Engineer: The target is nitroreductase, with this sequence: MTSATDLHGNQHVERYLETNGEDGYYWRNGTTILILFTKGRKSGEQRSHALIYRDHGDAYLVVASKGGTDAPPAWFLNLQDDPDVEVQIKGERFAATARVATPAEKPEMWDRMAEVWPDYNAYQKKTSREIPVVVLERKPAAG

The starting antibody Fv, numbered sequentially along each chain, is: VH: QITLKESGPTLVKPTQTLTLTCTVSGFSLTSNNVHWIRQPPGKALEWLGVIYNKGSTTYNAAFMSRLTITKDNSKNQVVLTMNNMDPVDTATYYCARPEGGILAFAYWGQGTLVTVSS VL: DIQMTQSPSSLSASVGDRVTITCKASQDAGRALAWYQQKPGKAPKLLIYDATSRFTGVPDRFSGSGYGTDFTFTISSLQPEDIATYFCQQYPRSPYTFGQGTKLEIK

Structure prediction before any mutation:
Amino acid sequence: MTSATDLHGNQHVERYLETNGEDGYYWRNGTTILILFTKGRKSGEQRSHALIYRDHGDAYLVVASKGGTDAPPAWFLNLQDDPDVEVQIKGERFAATARVATPAEKPEMWDRMAEVWPDYNAYQKKTSREIPVVVLERKPAAG
Amino acid sequence: QITLKESGPTLVKPTQTLTLTCTVSGFSLTSNNVHWIRQPPGKALEWLGVIYNKGSTTYNAAFMSRLTITKDNSKNQVVLTMNNMDPVDTATYYCARPEGGILAFAYWGQGTLVTVSS
Amino acid sequence: DIQMTQSPSSLSASVGDRVTITCKASQDAGRALAWYQQKPGKAPKLLIYDATSRFTGVPDRFSGSGYGTDFTFTISSLQPEDIATYFCQQYPRSPYTFGQGTKLEIK
């Protein structure tokens, strides 16, 4: 999904946002895409990324794989610094709290993500970094 | 009670410009996209284009040289303009929109038949 | 562009019969495939979205299956009110395209 530069990913984000999620939501091999908005840890500016996701109860799962590179994606570092994020799915944008899946949760969550994108298993083999699953929990509208 | 309703002429002559208005109710054009789709008699539906909530458009390449979609958010109106009409453009014209969490067309206008004939 | 090829073009069946209609996409559509019912003189009605999900209020006898390029729509027990034309439509990418339709008649 994401590239080392974000340049490819930025075109996906721009189209997704321009079309209110009608273009770019469905992607390769039946995957679905959300837009994750994080605060840049160095700049303080909003950054946005198009990510494969899956529902998990009331939460949403994304994988910080960066194609199996040894460095984590910048968006993962951003949300570790500030876990208050925003998410857009199709035409709906909402506030969420990001957290890393616990060691107890991760095997099941990883398997659910690899069901929709089996290449995550190949990415894990390319690196000694344990690739995290991030859980995006929608914040209550009233809270 | 989301509604869409097409209005405009039912008969145009070849070479004339067709203008159709889709009047919407029960939702905001600033938050929703609206599509135009037509159906020639006895034939498949043809997607013409869309105007997005933010006002940009995407057109089917087959029609884009003579098709314009505009809107007035405050009047709840989406307008289709199609130049240089030809008898093959005879069709029922629909406006439609997706359901919020579903990208298929859940809501359709009743349609208006436009006949192109000398 | 993704082209949708639907078969059969017409179909005659008896009340109570199981009816099957197929759609083939020229490129991978994943799950982003819808089925519509259209009665004469009326706008299409959405029946199935995301290949398998019934839209609100759609009777259980209507179902969809498939993934990628091959999709199937089924009426498990045909009713008299099901006389209509049925269309598939892909929506992962514009231009959104529709199948040619299957006209369903009751014997």

Analyst: All structures here, and all verdicts on whether a mutation helps, harms or preserves binding, are computed rather than measured.

Engineer: The first candidate is VH H35Y. This CDR-H1 histidine hydrogen-bonds to target E22. What does tyrosine do?

Analyst: It makes the antibody far less likely to bind, by the model. No reliable pose emerges, so there are no new contacts to read. The larger ring may not fit where histidine meets the glutamate.

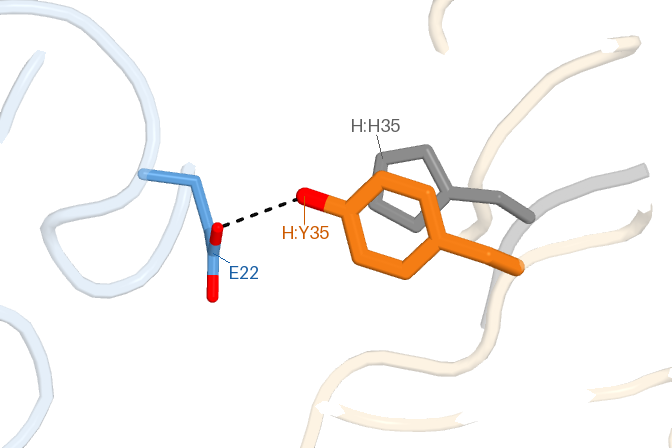
VH H35Y beside target E22, with the old side chain in gray, the new one in orange and the target in blue. The close-ups each come from a single predicted structure, whose polar contacts are dashed; the discussion ignores those that don't recur across predictions.

Engineer: What about VL D50K? The aspartate, in CDR-L2, hydrogen-bonds to target Y26.

Analyst: Predicted binding is weaker. The lysine finds no lasting partner, and framework residue VL Y67 loses its hydrogen bond to the backbone of target N29. Lysine cannot accept a hydrogen bond as aspartate does, which may account for the cost.

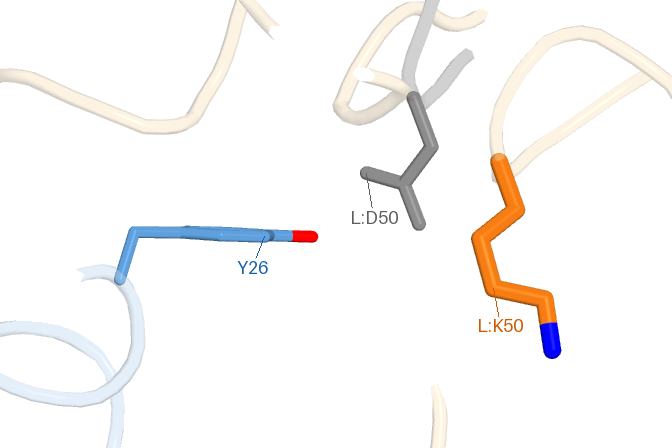
VL D50K with target Y26.

Engineer: VH V50, in CDR-H2, only grazes target E22. How does VH V50R fare?

Analyst: The calculation strongly disfavors it and yields no trustworthy pose. Arginine can pair with glutamate, but there is probably too little room here for such a long, charged side chain.

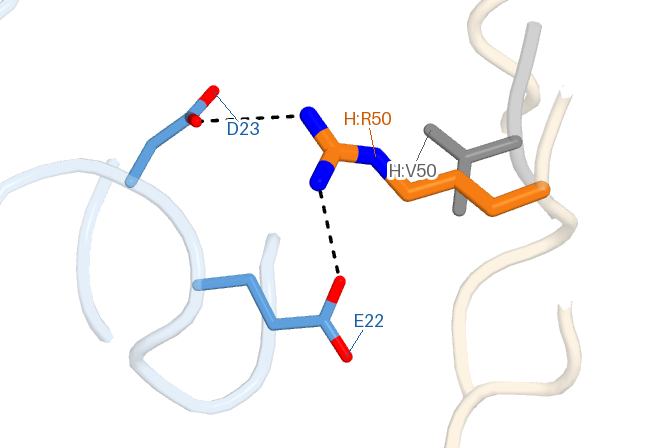
VH V50R with target E22 and D23.

Engineer: Back to the histidine that bonds to target E22: what happens with VH H35A?

Analyst: It comes out far behind the starting design in the prediction, again without a dependable pose. Since both a larger and a smaller residue fare badly, histidine's particular fit and hydrogen bond seem to matter.

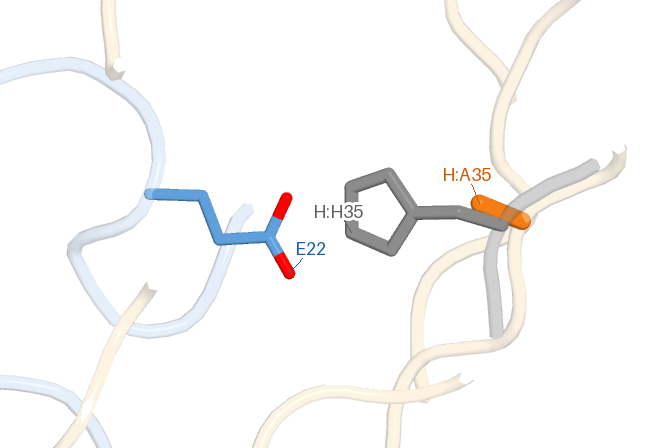
VH H35A with target E22.

Engineer: VL S94, in CDR-L3, has no consistent contact with the target. And VL S94R?

Analyst: Predicted binding is about the same, so the starting design remains the incumbent. The arginine forms salt bridges with target E22 and D23, and VL Y96 gains a hydrogen bond to that same E22. But the new charge sits near target R15, and two hydrogen bonds disappear: VH T58 to target R15, and VL Y67 to the backbone of target N29. The gains and losses plausibly cancel.

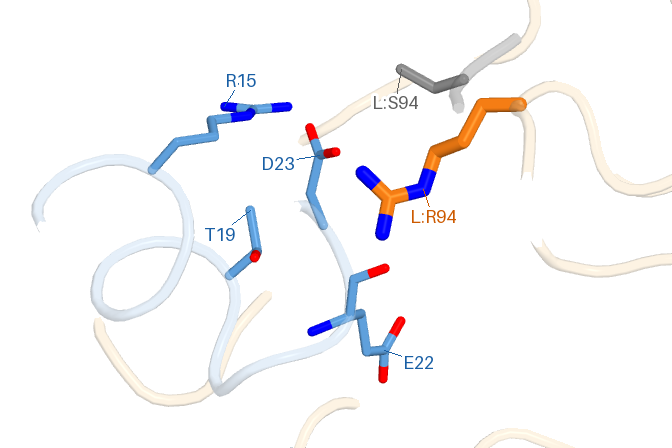
VL S94R among target R15, T19, E22 and D23.

Engineer: Next is VL G30Y, in CDR-L1, where the glycine just brushes the target's own G30.

Analyst: That is predicted to stabilize the complex, and it becomes the incumbent. The tyrosine lies against target Y26, N29 and G30. Its surroundings adjust: VL P92 now meets target Y26, VH L103 and VL Y91 leave that ring, and VL Y67 loses its bond to target N29. The likely benefit is an aromatic ring covering surface that glycine cannot reach.

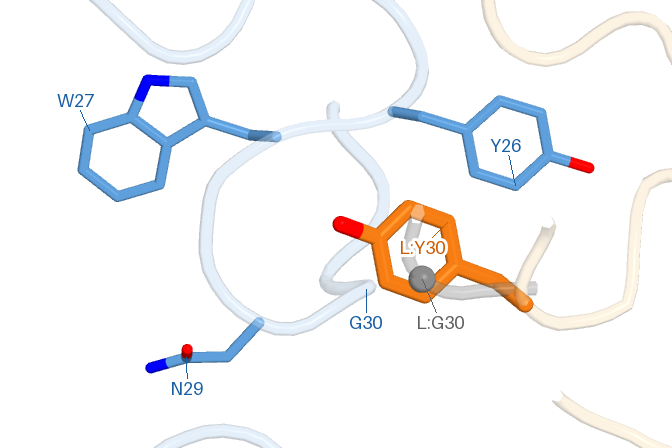
VL G30Y with target Y26, W27, N29 and G30.

Engineer: On that background, consider VH P98E/L103K with VL Y30N. In CDR-H3, P98 lightly touches target E22, and L103 rests on target E22, Y25 and K90. VL Y30 has the contacts you just described.

Analyst: This candidate is much less likely to bind, by the model, and it adopts a different pose. VH E98 lies near the like-charged target E92. VH K103 only skims target D55, Y60 and E92, and VL N30 scarcely reaches target G30 and V116. Repulsion and lost hydrophobic packing could both contribute, but no single mutation can be blamed.

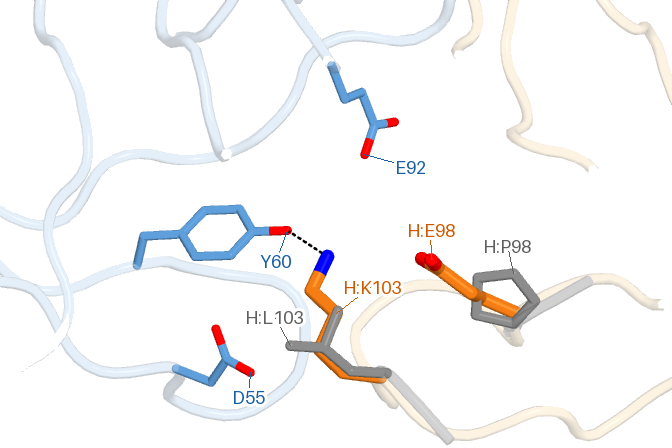
VH P98E/L103K with target D55, Y60 and E92, the old binder superimposed on the new pose.

Engineer: VL A32, in CDR-L1, sits against target Y26. What does VL A32Y give?

Analyst: Much weaker predicted binding than the incumbent. Yet the tyrosine touches target Y26 and G30 and hydrogen-bonds to the backbone of target W27 and T31. VL Y30 also reaches target R28, while VL R31 and Y67 gain bonds to the target backbone. These contacts don't explain the result, though the extra bulk might strain a close fit.

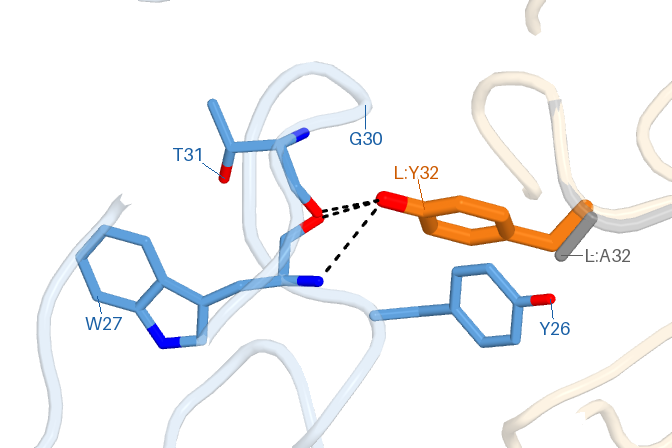
VL A32Y with target Y26, W27, G30 and T31, the old binder superimposed on the new pose.

Engineer: How about VH N53L? This CDR-H2 asparagine leans on target N20.

Analyst: It comes out ahead in the prediction and joins VL G30Y in the incumbent. Leucine still leans on target N20, while VH S56 no longer packs against target E18, nor VL Y30 against target N29. The contacts offer no clear reason for the gain. Perhaps leucine is easier to bury than an amide that makes no hydrogen bond to the target.

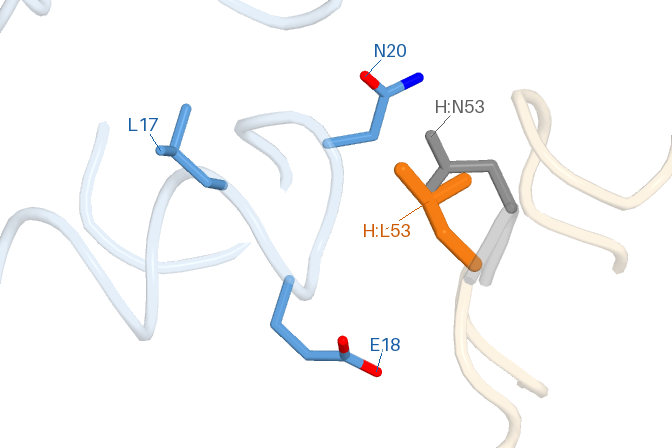
VH N53L with target L17, E18 and N20.

Engineer: In this incumbent, VL D50 forms a salt bridge with target K90. What follows from VL D50N?

Analyst: It is predicted to destabilize the complex, so aspartate stays. Asparagine loses the salt bridge and makes only glancing contact with target Y26. With both a neutral look-alike and the earlier lysine falling behind, the negative carboxylate appears to be what counts.

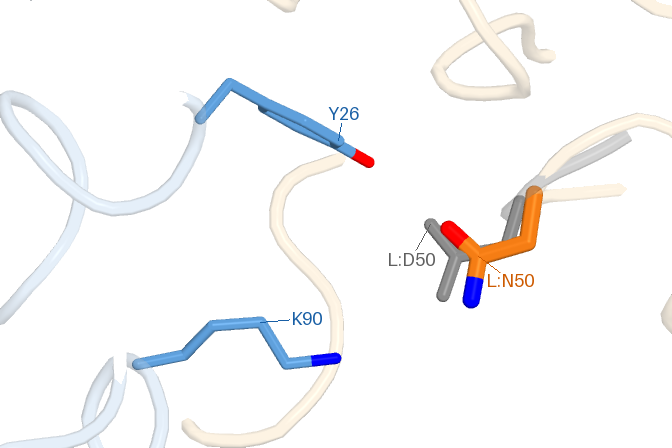
VL D50N with target Y26 and K90.

Engineer: VH T58, in CDR-H2, hydrogen-bonds to target R15. Does VH T58V change anything?

Analyst: It comes out roughly level in the prediction and is not kept. Valine gives up the hydrogen bond and settles against target M1, and VL P92 loses its contact with target Y26. This looks like an even trade of a polar contact for a nonpolar one.

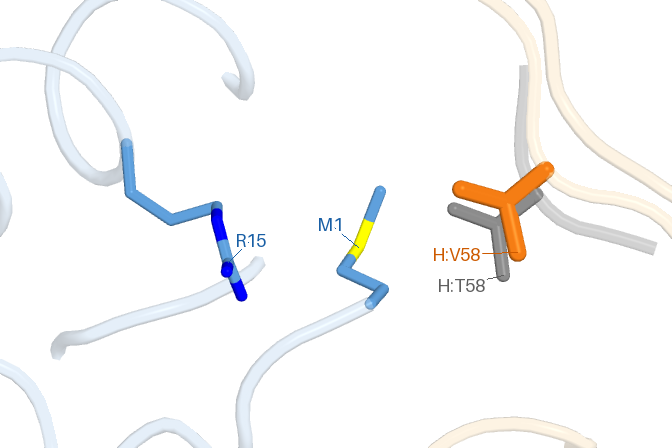
VH T58V with target M1 and R15.

Engineer: In the same loop, VH Y52 rests on target T19. What about VH Y52N?

Analyst: It is heavily disfavored by the calculation. The asparagine contacts target E18 instead, VH L53 gains packing and a backbone hydrogen bond with that glutamate, and VH N33 packs against target T19. Meanwhile, VH S56 and T58 lose their hydrogen bonds to target E18 and R15, respectively. The ring probably both covers target T19 and keeps CDR-H2 in position.

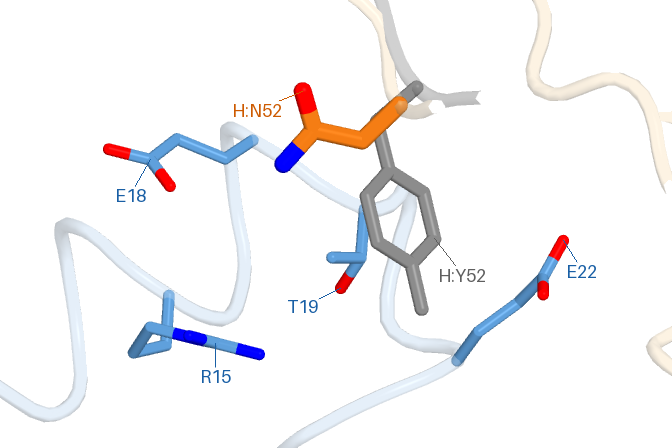
VH Y52N with target R15, E18, T19 and E22.

Engineer: Now take VH T58V together with VL P92L/S94T. VH T58 bonds to target R15; in CDR-L3, P92 touches target Y26 and S94 has no stable partner.

Analyst: Predicted binding is stronger, and all three pass into the incumbent. VH V58 meets target M1, VL L92 lies against target Y26, and VL T94 still has no lasting contact. VL Y30 also regains target N29. Because VH T58V alone is neutral, the gain seems to need at least one VL mutation. Leucine may fit target Y26 better, but its effect is not isolated.

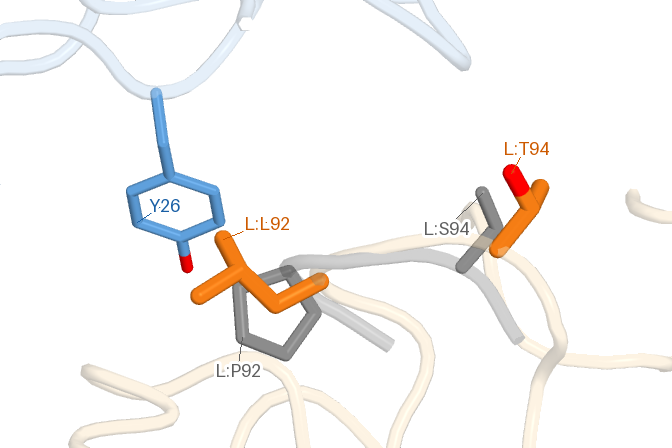
VL P92L/S94T with target Y26.

Engineer: VL R31, in CDR-L1, makes faint contact with target Y25 and Y26. How does VL R31Q compare?

Analyst: It is about as likely to bind, by the model, so the incumbent stands. Glutamine does pack against target Y26, but that may add little to a ring that already has several VL neighbors.

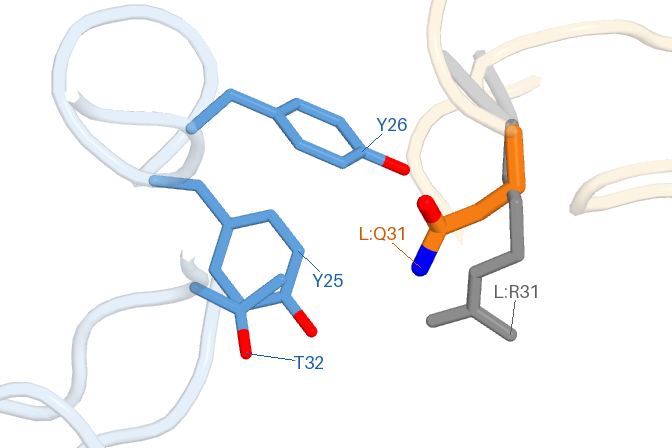
VL R31Q with target Y25, Y26 and T32.

Engineer: Which design is best overall?

Analyst: The one carrying VH N53L/T58V and VL G30Y/P92L/S94T. Its predicted binding is far stronger than the starting design's, and its interface is modelled with confidence.

Its sequence is: VH: QITLKESGPTLVKPTQTLTLTCTVSGFSLTSNNVHWIRQPPGKALEWLGVIYLKGSTVYNAAFMSRLTITKDNSKNQVVLTMNNMDPVDTATYYCARPEGGILAFAYWGQGTLVTVSS VL: DIQMTQSPSSLSASVGDRVTITCKASQDAYRALAWYQQKPGKAPKLLIYDATSRFTGVPDRFSGSGYGTDFTFTISSLQPEDIATYFCQQYLRTPYTFGQGTKLEIK

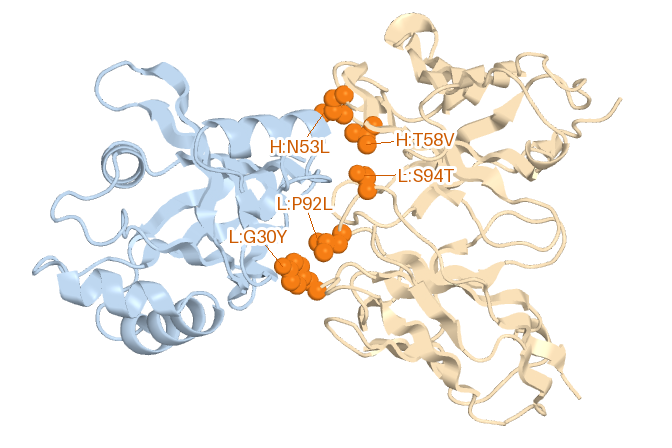
The whole final complex, with the target in pale blue, the binder in pale orange and the side chains that differ from the start as orange spheres.

Engineer: So what does this target want from a binder?

Analyst: The predictions favor hydrogen-bond donors around target E22: VH H35 and N33, joined by VL Y96. Along target E18 to N20, they favor an aromatic ring at VH 52 and leucine over asparagine at VH 53, with VH S31 and S56 supplying hydrogen bonds.

Around target Y26, they favor tyrosine at VL 30 and a small residue at VL 32. Leucine at VL 92 is supported only as part of a combination. Target K90 is best matched by a negative charge at VL 50. In CDR-H3, L103 lies across target G21, E22, Y25 and K90, and G100 and G101 make backbone hydrogen bonds along target K90 to E92, though none of these three is tested alone.

VH 58, VL 31 and VL 94 tolerate the substitutions tried. What the calculation disfavors is replacing VH H35, putting arginine at VH 50 or tyrosine at VL 32, removing the ring at VH 52, and neutralizing or reversing the charge at VL 50. Extra contacts alone do not ensure stronger predicted binding.